Mutating a minibinder against a folate pathway kinase

A phenylalanine on a strand, with valines and a string of arginines on the loops around it, marks this site on 2-amino-4-hydroxy-6-hydroxymethyldihydropteridine diphosphokinase from Propionibacteriaceae. All structures and binding effects described here are computed, and none is measured in a laboratory.

Target: MNGAARPGAGANGASDDPGAGRHVVLSMGSNLGDRRAALRAGVDDLAATPGIAHVRVSSVYLTEPVGVVGQDDFLNIVVTADTVLEPLALLERANAVEAAHGRRRDPRVPHGPRTLDIDLVVVEGLTSATRRLRLPHPRAHERAFVLVPWAELEPRAVLPQGRILDLLDGMDASGVVRTDPPIHPRRGE

Starting binder, 89 residues: MEELKELVRRLYAGNPEEFDGVSSNQDFLLFLRELLEEPEVFVKYSPDITAEEVREAAARILEQIARDGDLEAYYRVFEETVEEAEAAQ

Structure prediction before any mutation:
């Protein structure tokens, strides 16, 4: 391996067993309906997924949609884990969790639609620029709502564009505010 | 919704990289803000639309989203239209 420290490795280095798979960082967001319930459901479903282990979840952050009138604020979290799933299988699993708890929900749900977005931010040791899978996520380096919760869990993490704490120093993150403690997974529920 | 689809179709072929990483409701709102605030970026390689048209369309789409209160529905249409435009390349 040539080059800089692997993305997402710093905070979780003691648990890096070759049999434990690759370290992954995911970003989750919700801005419609019961937002915390959507994040809870997403966390629980990911944590219950065979092949995903050592799930850690950031605090919950409220993110203002600056400059966009009439939109509710987002709740954002970052989730880190280790996985033996292939990257495309992980992506497909994330998409299935989104569909179950947000997009394409049955219109007969009593409280109307809600949103759940799950993005893969990094997968340890992998760079991919295909249309199906872009890793690291091509916009993460410019998104305070990704970098702030990620820095809570892994302050020494890096992206190709630089260390995430340095990226945060260069941006306005004032619209991303911690509001709730971490949603701890209830695996198997 | 039709205006959003038409805007995507007019912009995608000349600016496919500008659509990269617009993979959430939150990124979609930021994308619309970019169209509103920096439309010139998107017309350099899209000769059939002007910066003024891009800005005005983005403003109307944001007003529609606010009025309808359903960001997710607009994002799903955006995502589907981008996929269709990508497949047509």
């Amino acid at each position: 391996m040539n080059g800089a420290a692997r993305p997402g490795a710093g905070a979780n280095g003691a648990s890096d067993d070759p049999g434990a798979g690759r370290h992954v960082v995911l970003s989750m967001g919700s801005n419609l309906g019961d937002r915390r319930a959507a994040l809870r459901a997403g966390v629980d479903d990911l944590a219950a997924t065979p092949g995903i282990a050592h799930v850690r979840v950031s605090s919950v952050y409220l993110t203002e949609p600056v400059g966009v009138v009439g939109q509710d604020d987002f709740l954002n979290i970052v989730v880190t884990a280790d996985t033996v799933l292939e990257p495309l299988a992980l992506l497909e699993r994330a998409n299935a969790v989104e569909a179950a708890h947000g997009r394409r929900r049955d219109p007969r749900v009593p409280h109307g639609p809600r949103t759940l977005d799950i993005d893969l931010v990094v997968v340890e040791g992998l760079t991919s620029a295909t249309r199906r899978l872009r890793l690291p996520h091509p916009r993460a380096h410019e998104r305070a709502f990704v970098l702030v919760p990620w820095a809570e869990l892994e302050p020494r993490a890096v992206l190709p564009q630089g260390r995430i704490l340095d990226l945060l120093d260069g941006m306005d993150a004032s619209g991303v505010v911690r509001t709730d403690p971490p949603i701890h997974p209830r695996r198997g529920e | 919704m039709e205006e959003l689809k038409e805007l995507v179709r007019r912009l995608y072929a000349g600016n496919p990289e500008e659509f990269d990483g617009v993979s959430s409701n939150q990124d979609f709102l930021l994308f619309l803000r970019e169209l509103l605030e920096e439309p010139e970026v998107f017309v350099k390689y899209s000769p059939d639309i002007t910066a003024e048209e891009v800005r005005e369309a983005a403003a109307r789409i944001l007003e529609q989203i606010a009025r309808d209160g359903d960001l997710e529905a607009y994002y799903r249409v955006f995502e589907e239209t981008v996929e269709e435009a990508e497949a047509a390349q």

The binder meets the site mainly through its second helix and the loop before it. Mutations are always in the binder, and each variant is built on and compared with the best design so far.

Problem: What does L30F + E72Q do to the starting design?

Solution: Predicted affinity is higher, and both mutations are kept. On helix 2, F30 retains the leucine's packing on target R143 and F145 and also reaches V66, plausibly because the ring covers more nonpolar surface. Q72, on helix 5, rests on target T115 as the glutamate did.

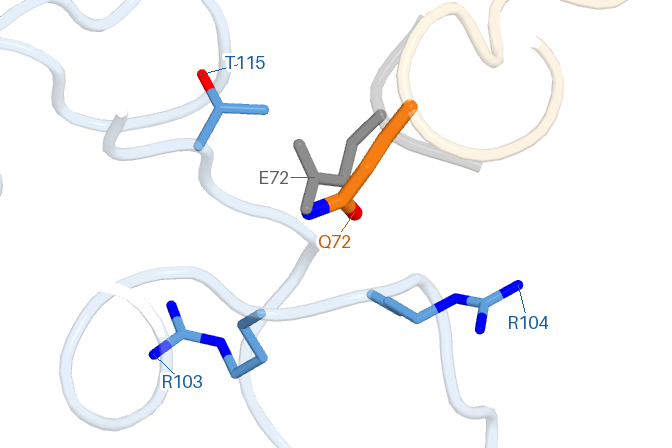
E72Q beside target R103, R104 and T115, with the old side chain gray, the new one orange and target residues blue. The close-ups each come from a single predicted structure, whose polar contacts are dashed; the description keeps to bonds found in a majority of the models.

Problem: How does N25R + E34W fare on helix 2?

Solution: It ranks far lower. N25 hydrogen-bonds to target D117 through backbone and side chain, and R25 trades this for a salt bridge there and packing on T115. W34 lies against target R139 but gives up the glutamate's salt bridge to R143. The new charge pair may be a poor substitute for the asparagine's close fit.

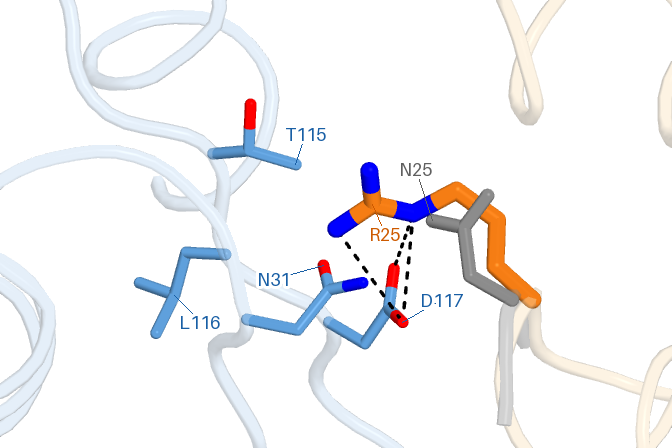
N25R with target N31, T115 and D117.

Problem: What follows from S23T + E83D + E86A?

Solution: Predicted binding is reduced. In the loop, T23 keeps the serine's hydrogen bonds to target D119 and H137. On helix 5, the salt bridge to target R131 is lost at A86 and gained at D83. Binder D20 also engages R131, while the loop loses its backbone bonds to target H137 and R139, a possible cause of the decline.

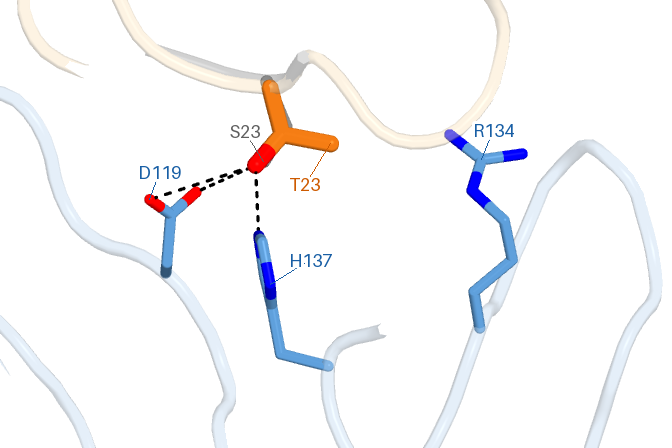
S23T with target D119, R134 and H137.

Problem: What is the effect of D27A + F30H?

Solution: This is a far poorer predicted binder, with no reliably modelled complex. Alanine cannot form D27's salt bridge to target R143, and histidine is more polar than the ring that lay on V66, R143 and F145. Either change could be responsible.

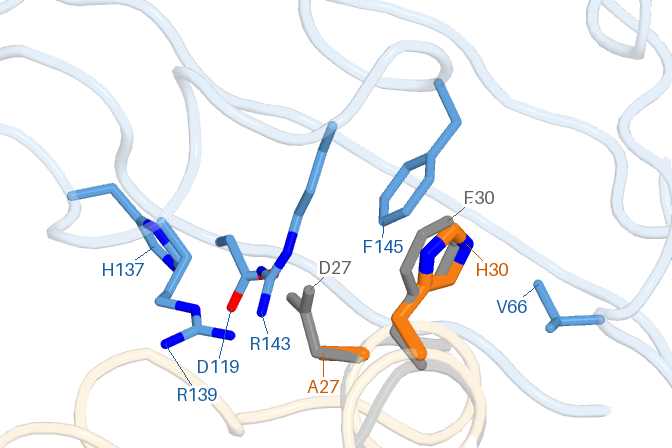
D27A and F30H with target V66, R143 and F145.

Problem: How does F30M + V82G compare?

Solution: Predicted affinity is lower. M30 still touches target R143 but loses V66 and F145, suggesting that a flexible chain fills this spot less well than a ring. Position 82 has no lasting target contact either way, although glycine may weaken helix 5.

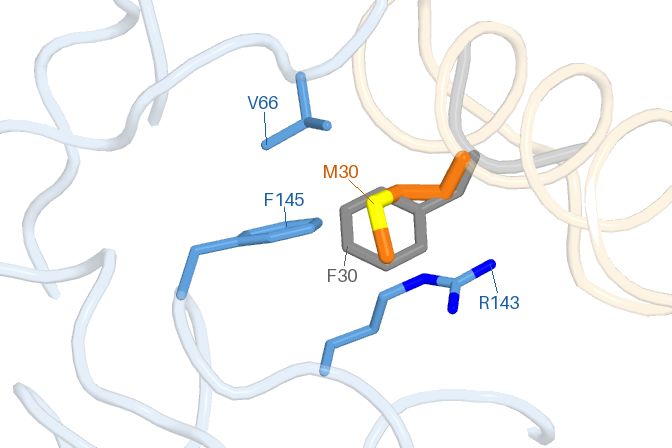
F30M with target V66, R143 and F145.

Problem: What happens with G21S + E86K?

Solution: The pair is expected to reduce affinity. S21 packs on target P138 and hydrogen-bonds to R139, but the glycine's backbone bond to H137 disappears, as does neighboring D20's backbone bond to R139. K86 puts a positive charge against target R131, ending that salt bridge.

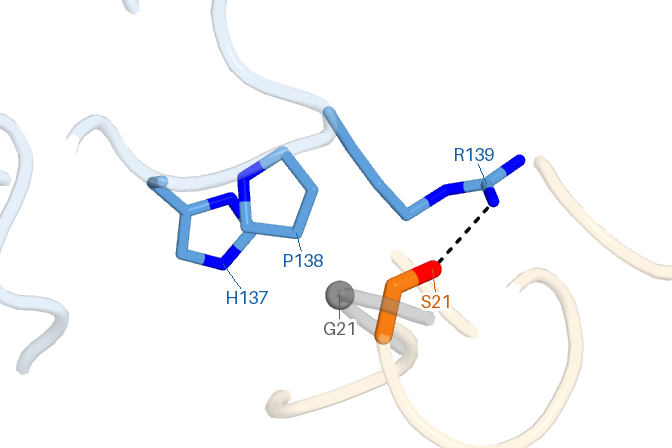
G21S with target H137, P138 and R139.

Problem: Where does Q26T + L71V rank?

Solution: Far lower, and its placement on the target is uncertain. Q26, on helix 2, packs on target F74 and F145 and hydrogen-bonds to N76, a span threonine is probably too short to cover. Binder L71, on helix 5, only grazed the target, so suspicion falls more on position 26.

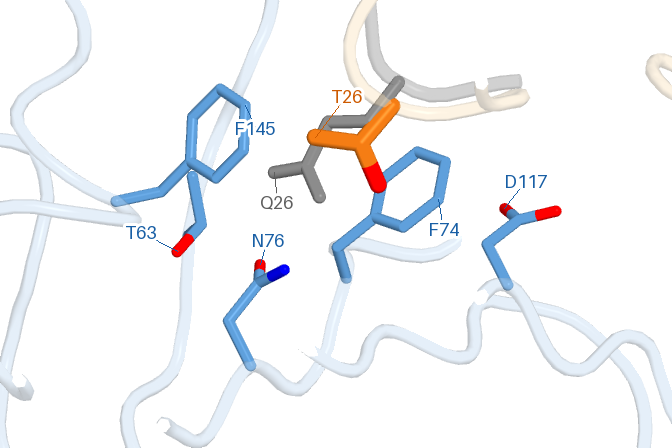
Q26T with target F74, N76 and F145.

Problem: What comes of Q26S + R33L + Q72E?

Solution: Predicted binding is greatly reduced, and no dependable arrangement emerges. Serine likely lacks the glutamine's reach to target N76 and its bulk against the phenylalanines. The variant also replaces R33, which rested on target V66, and restores the original glutamate at 72, so the causes cannot be separated.

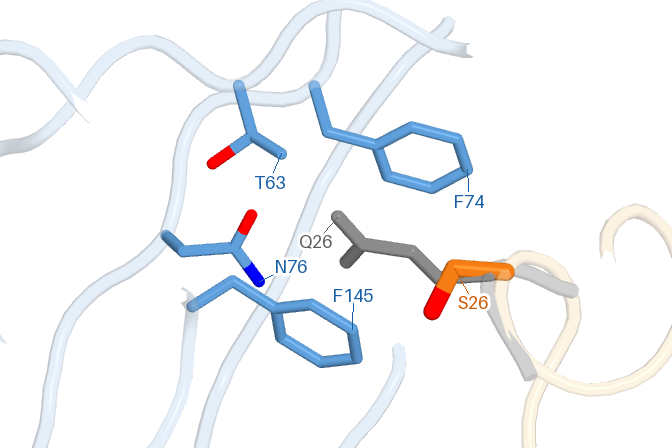
Q26S with target F74, N76 and F145.

Problem: How does the design respond to Q26N + L62V?

Solution: Predicted affinity is much lower. N26 still packs on target F74 and F145, but this shorter amide loses the hydrogen bond to N76. V62, on helix 4, keeps contact with target V68, which points to the missing bond as the likelier cause.

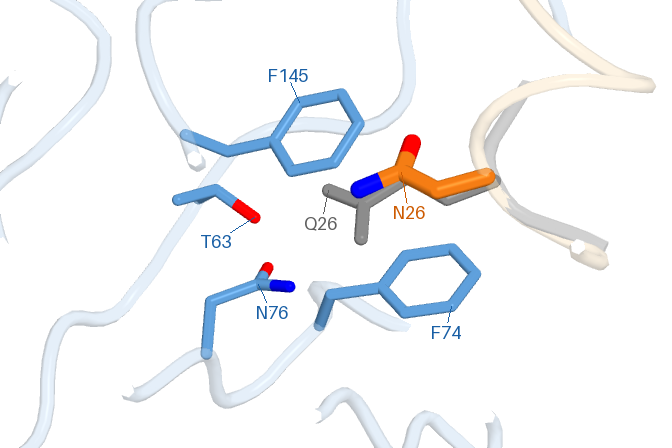
Q26N with target F74, N76 and F145.

Problem: What does G21V + Q26M + L29W bring?

Solution: The variant ranks much lower and cannot be placed with confidence. Methionine has roughly glutamine's length but no amide for target N76. Tryptophan may crowd the spot where L29 meets target V68 and F74, and valine may strain the loop where G21 bonds to H137.

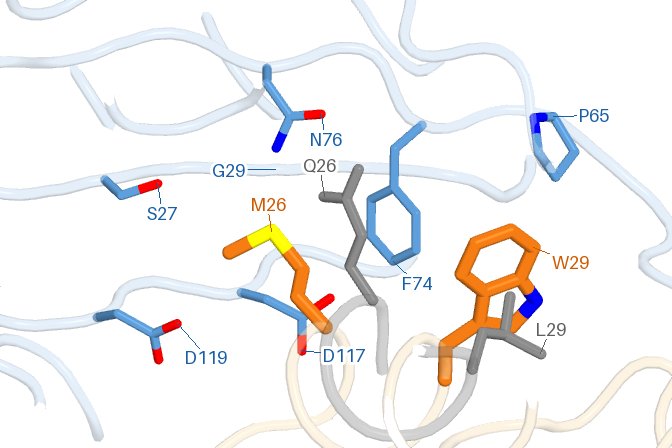
Q26M and L29W with target P65, F74 and N76.

Problem: What is the result of F30L + E86R?

Solution: It is a poorer predicted binder. Returning to leucine gives up target V66, while R86 loses the salt bridge to target R131 and sits near the like-charged R134. Both may contribute.

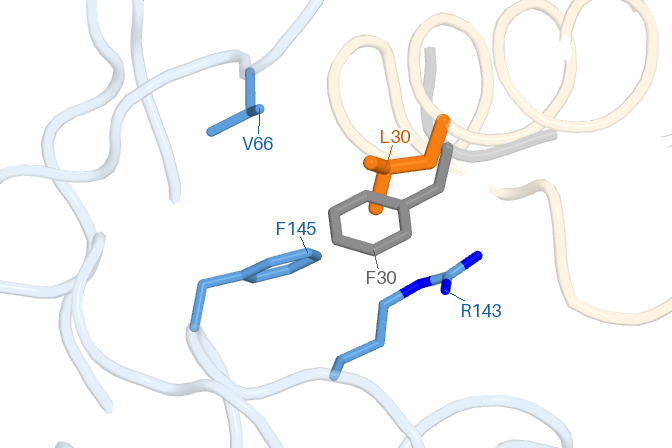
F30L with target V66, R143 and F145.

Problem: How does E18I + Q26N + E86L perform?

Solution: It is expected to reduce affinity sharply, and the modelled complex is unreliable. Position 26 is shortened again, and L86 has no charge to pair with target R131. Loop residue E18 bonded to target R139 through its backbone, so the isoleucine's part is unclear.

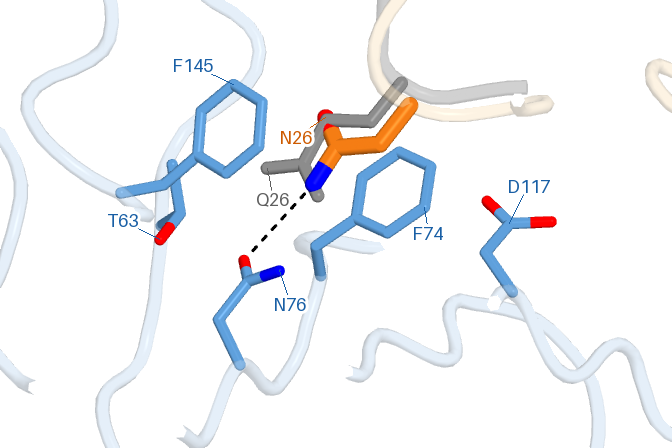
Q26N with target T63, F74, N76 and F145.

Problem: What changes with D27E + R76M?

Solution: Predicted binding is improved, and both mutations are carried forward. The longer E27 keeps the salt bridge to target R143, adds packing on H137, R139 and R143, and no longer sits close to the like-charged D119. On helix 5, M76 packs on target R104 where the arginine had no stable contact, and binder E79 gains a salt bridge to R103. Removing a positive charge near these arginines may help, though neither mutation is tested alone.

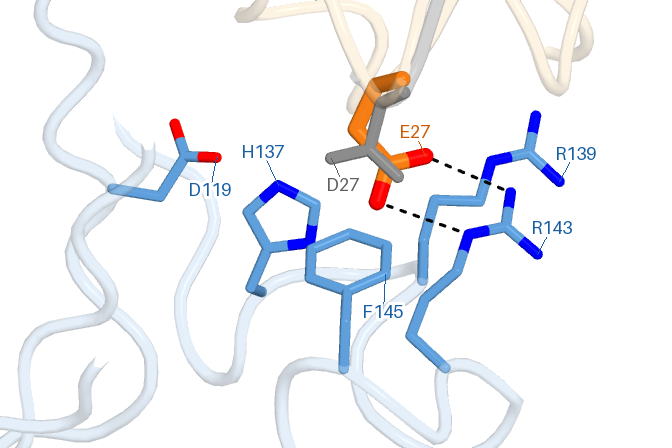
D27E with target D119, H137, R139 and R143.

Problem: What about L29V + D70P?

Solution: Predicted affinity falls steeply, with no trustworthy binding position. Valine may be too short to replace L29 against target V68 and F74. Proline could also distort the loop where binder D70 touches target H111.

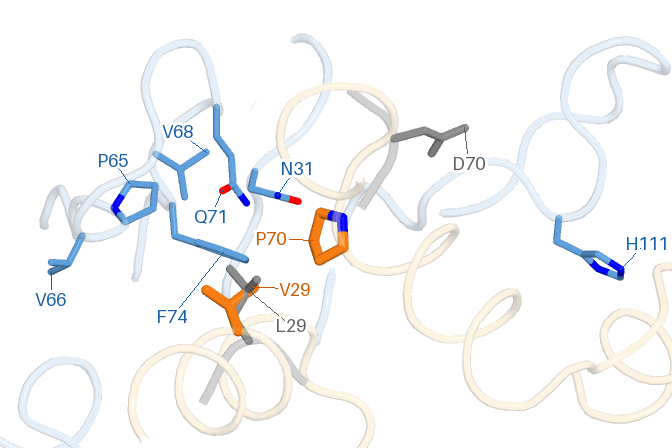
L29V and D70P with target V68, F74 and H111.

Problem: How does F30R + E34F turn out?

Solution: It ranks far lower. R30 keeps target V66 but loses F145 and brings its charge close to R143. F34 makes no steady contact, whereas the glutamate in the best design so far pairs with target R139. Both changes appear ill suited to this positive patch.

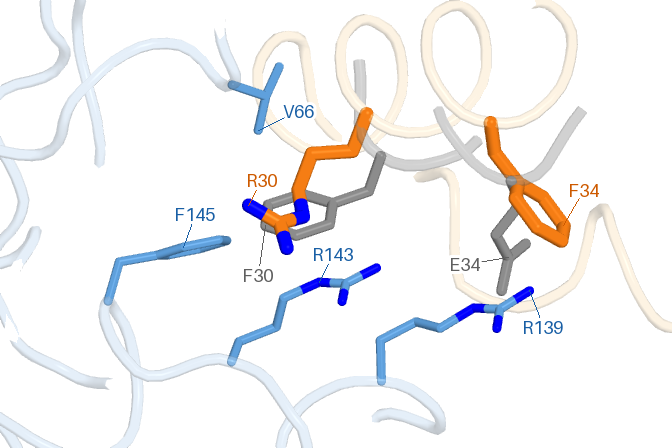
F30R and E34F with target V66, R139, R143 and F145.

Problem: What is the outcome of S23T + R33Q + L62R?

Solution: The combination is expected to enhance affinity, and it is kept. T23 preserves the bonds to target D119 and H137, and Q33 stays on V66. The clearest difference is on helix 4, where L62 hardly reached target G67 and V68, but R62 packs on both and hydrogen-bonds to the G67 backbone. That may explain the gain. S23T also appeared in a lower-ranked variant, so its own effect is unresolved.

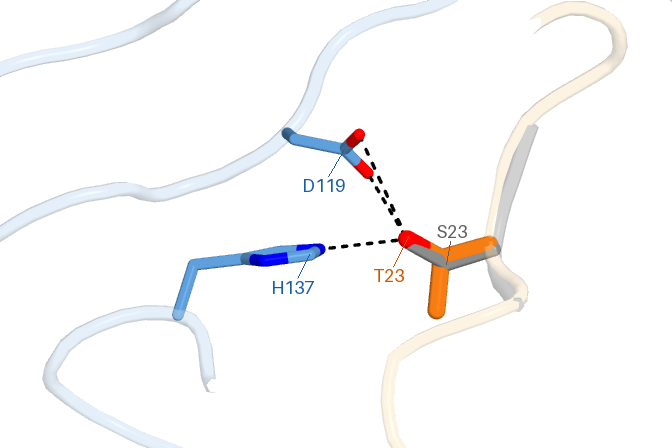
S23T with target D119 and H137.

The best design overall carries S23T + D27E + L30F + R33Q + L62R + E72Q + R76M. It ranks far higher than the start, with a confidently predicted interface.

Final binder: MEELKELVRRLYAGNPEEFDGVTSNQEFLFFLQELLEEPEVFVKYSPDITAEEVREAAARIREQIARDGDLQAYYMVFEETVEEAEAAQ

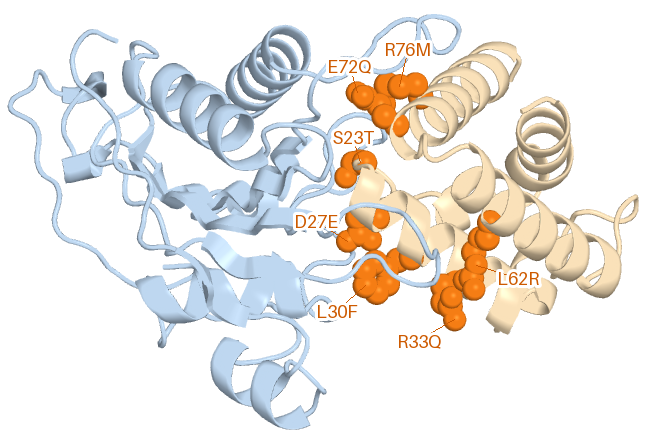
The final complex, with the target pale blue, the binder pale orange and side chains that differ from the start as orange spheres.

The predictions favor an interface centered on binder helix 2, with amides at N25 for target D117 and at Q26, which is long enough to reach N76 while packing on F74 and F145. Nonpolar side chains complete this center: leucine at 29 against target V68 and F74, and phenylalanine at 30 against V66, R143 and F145.

Around it, they favor binder glutamates at 27, 34, 79 and 86, facing target R143, R139, R103 and R131 respectively. The binder loop does best with glycine at 21 and a small hydroxyl side chain at 23, and the top design adds R62 at the target's G67 backbone and M76 along R103 and R104.

The predictions argue against replacing N25, Q26 or L29, disturbing the loop's backbone bonds, or putting positive charge at 30 or 86. Because every variant combines mutations, each of these preferences is an inference.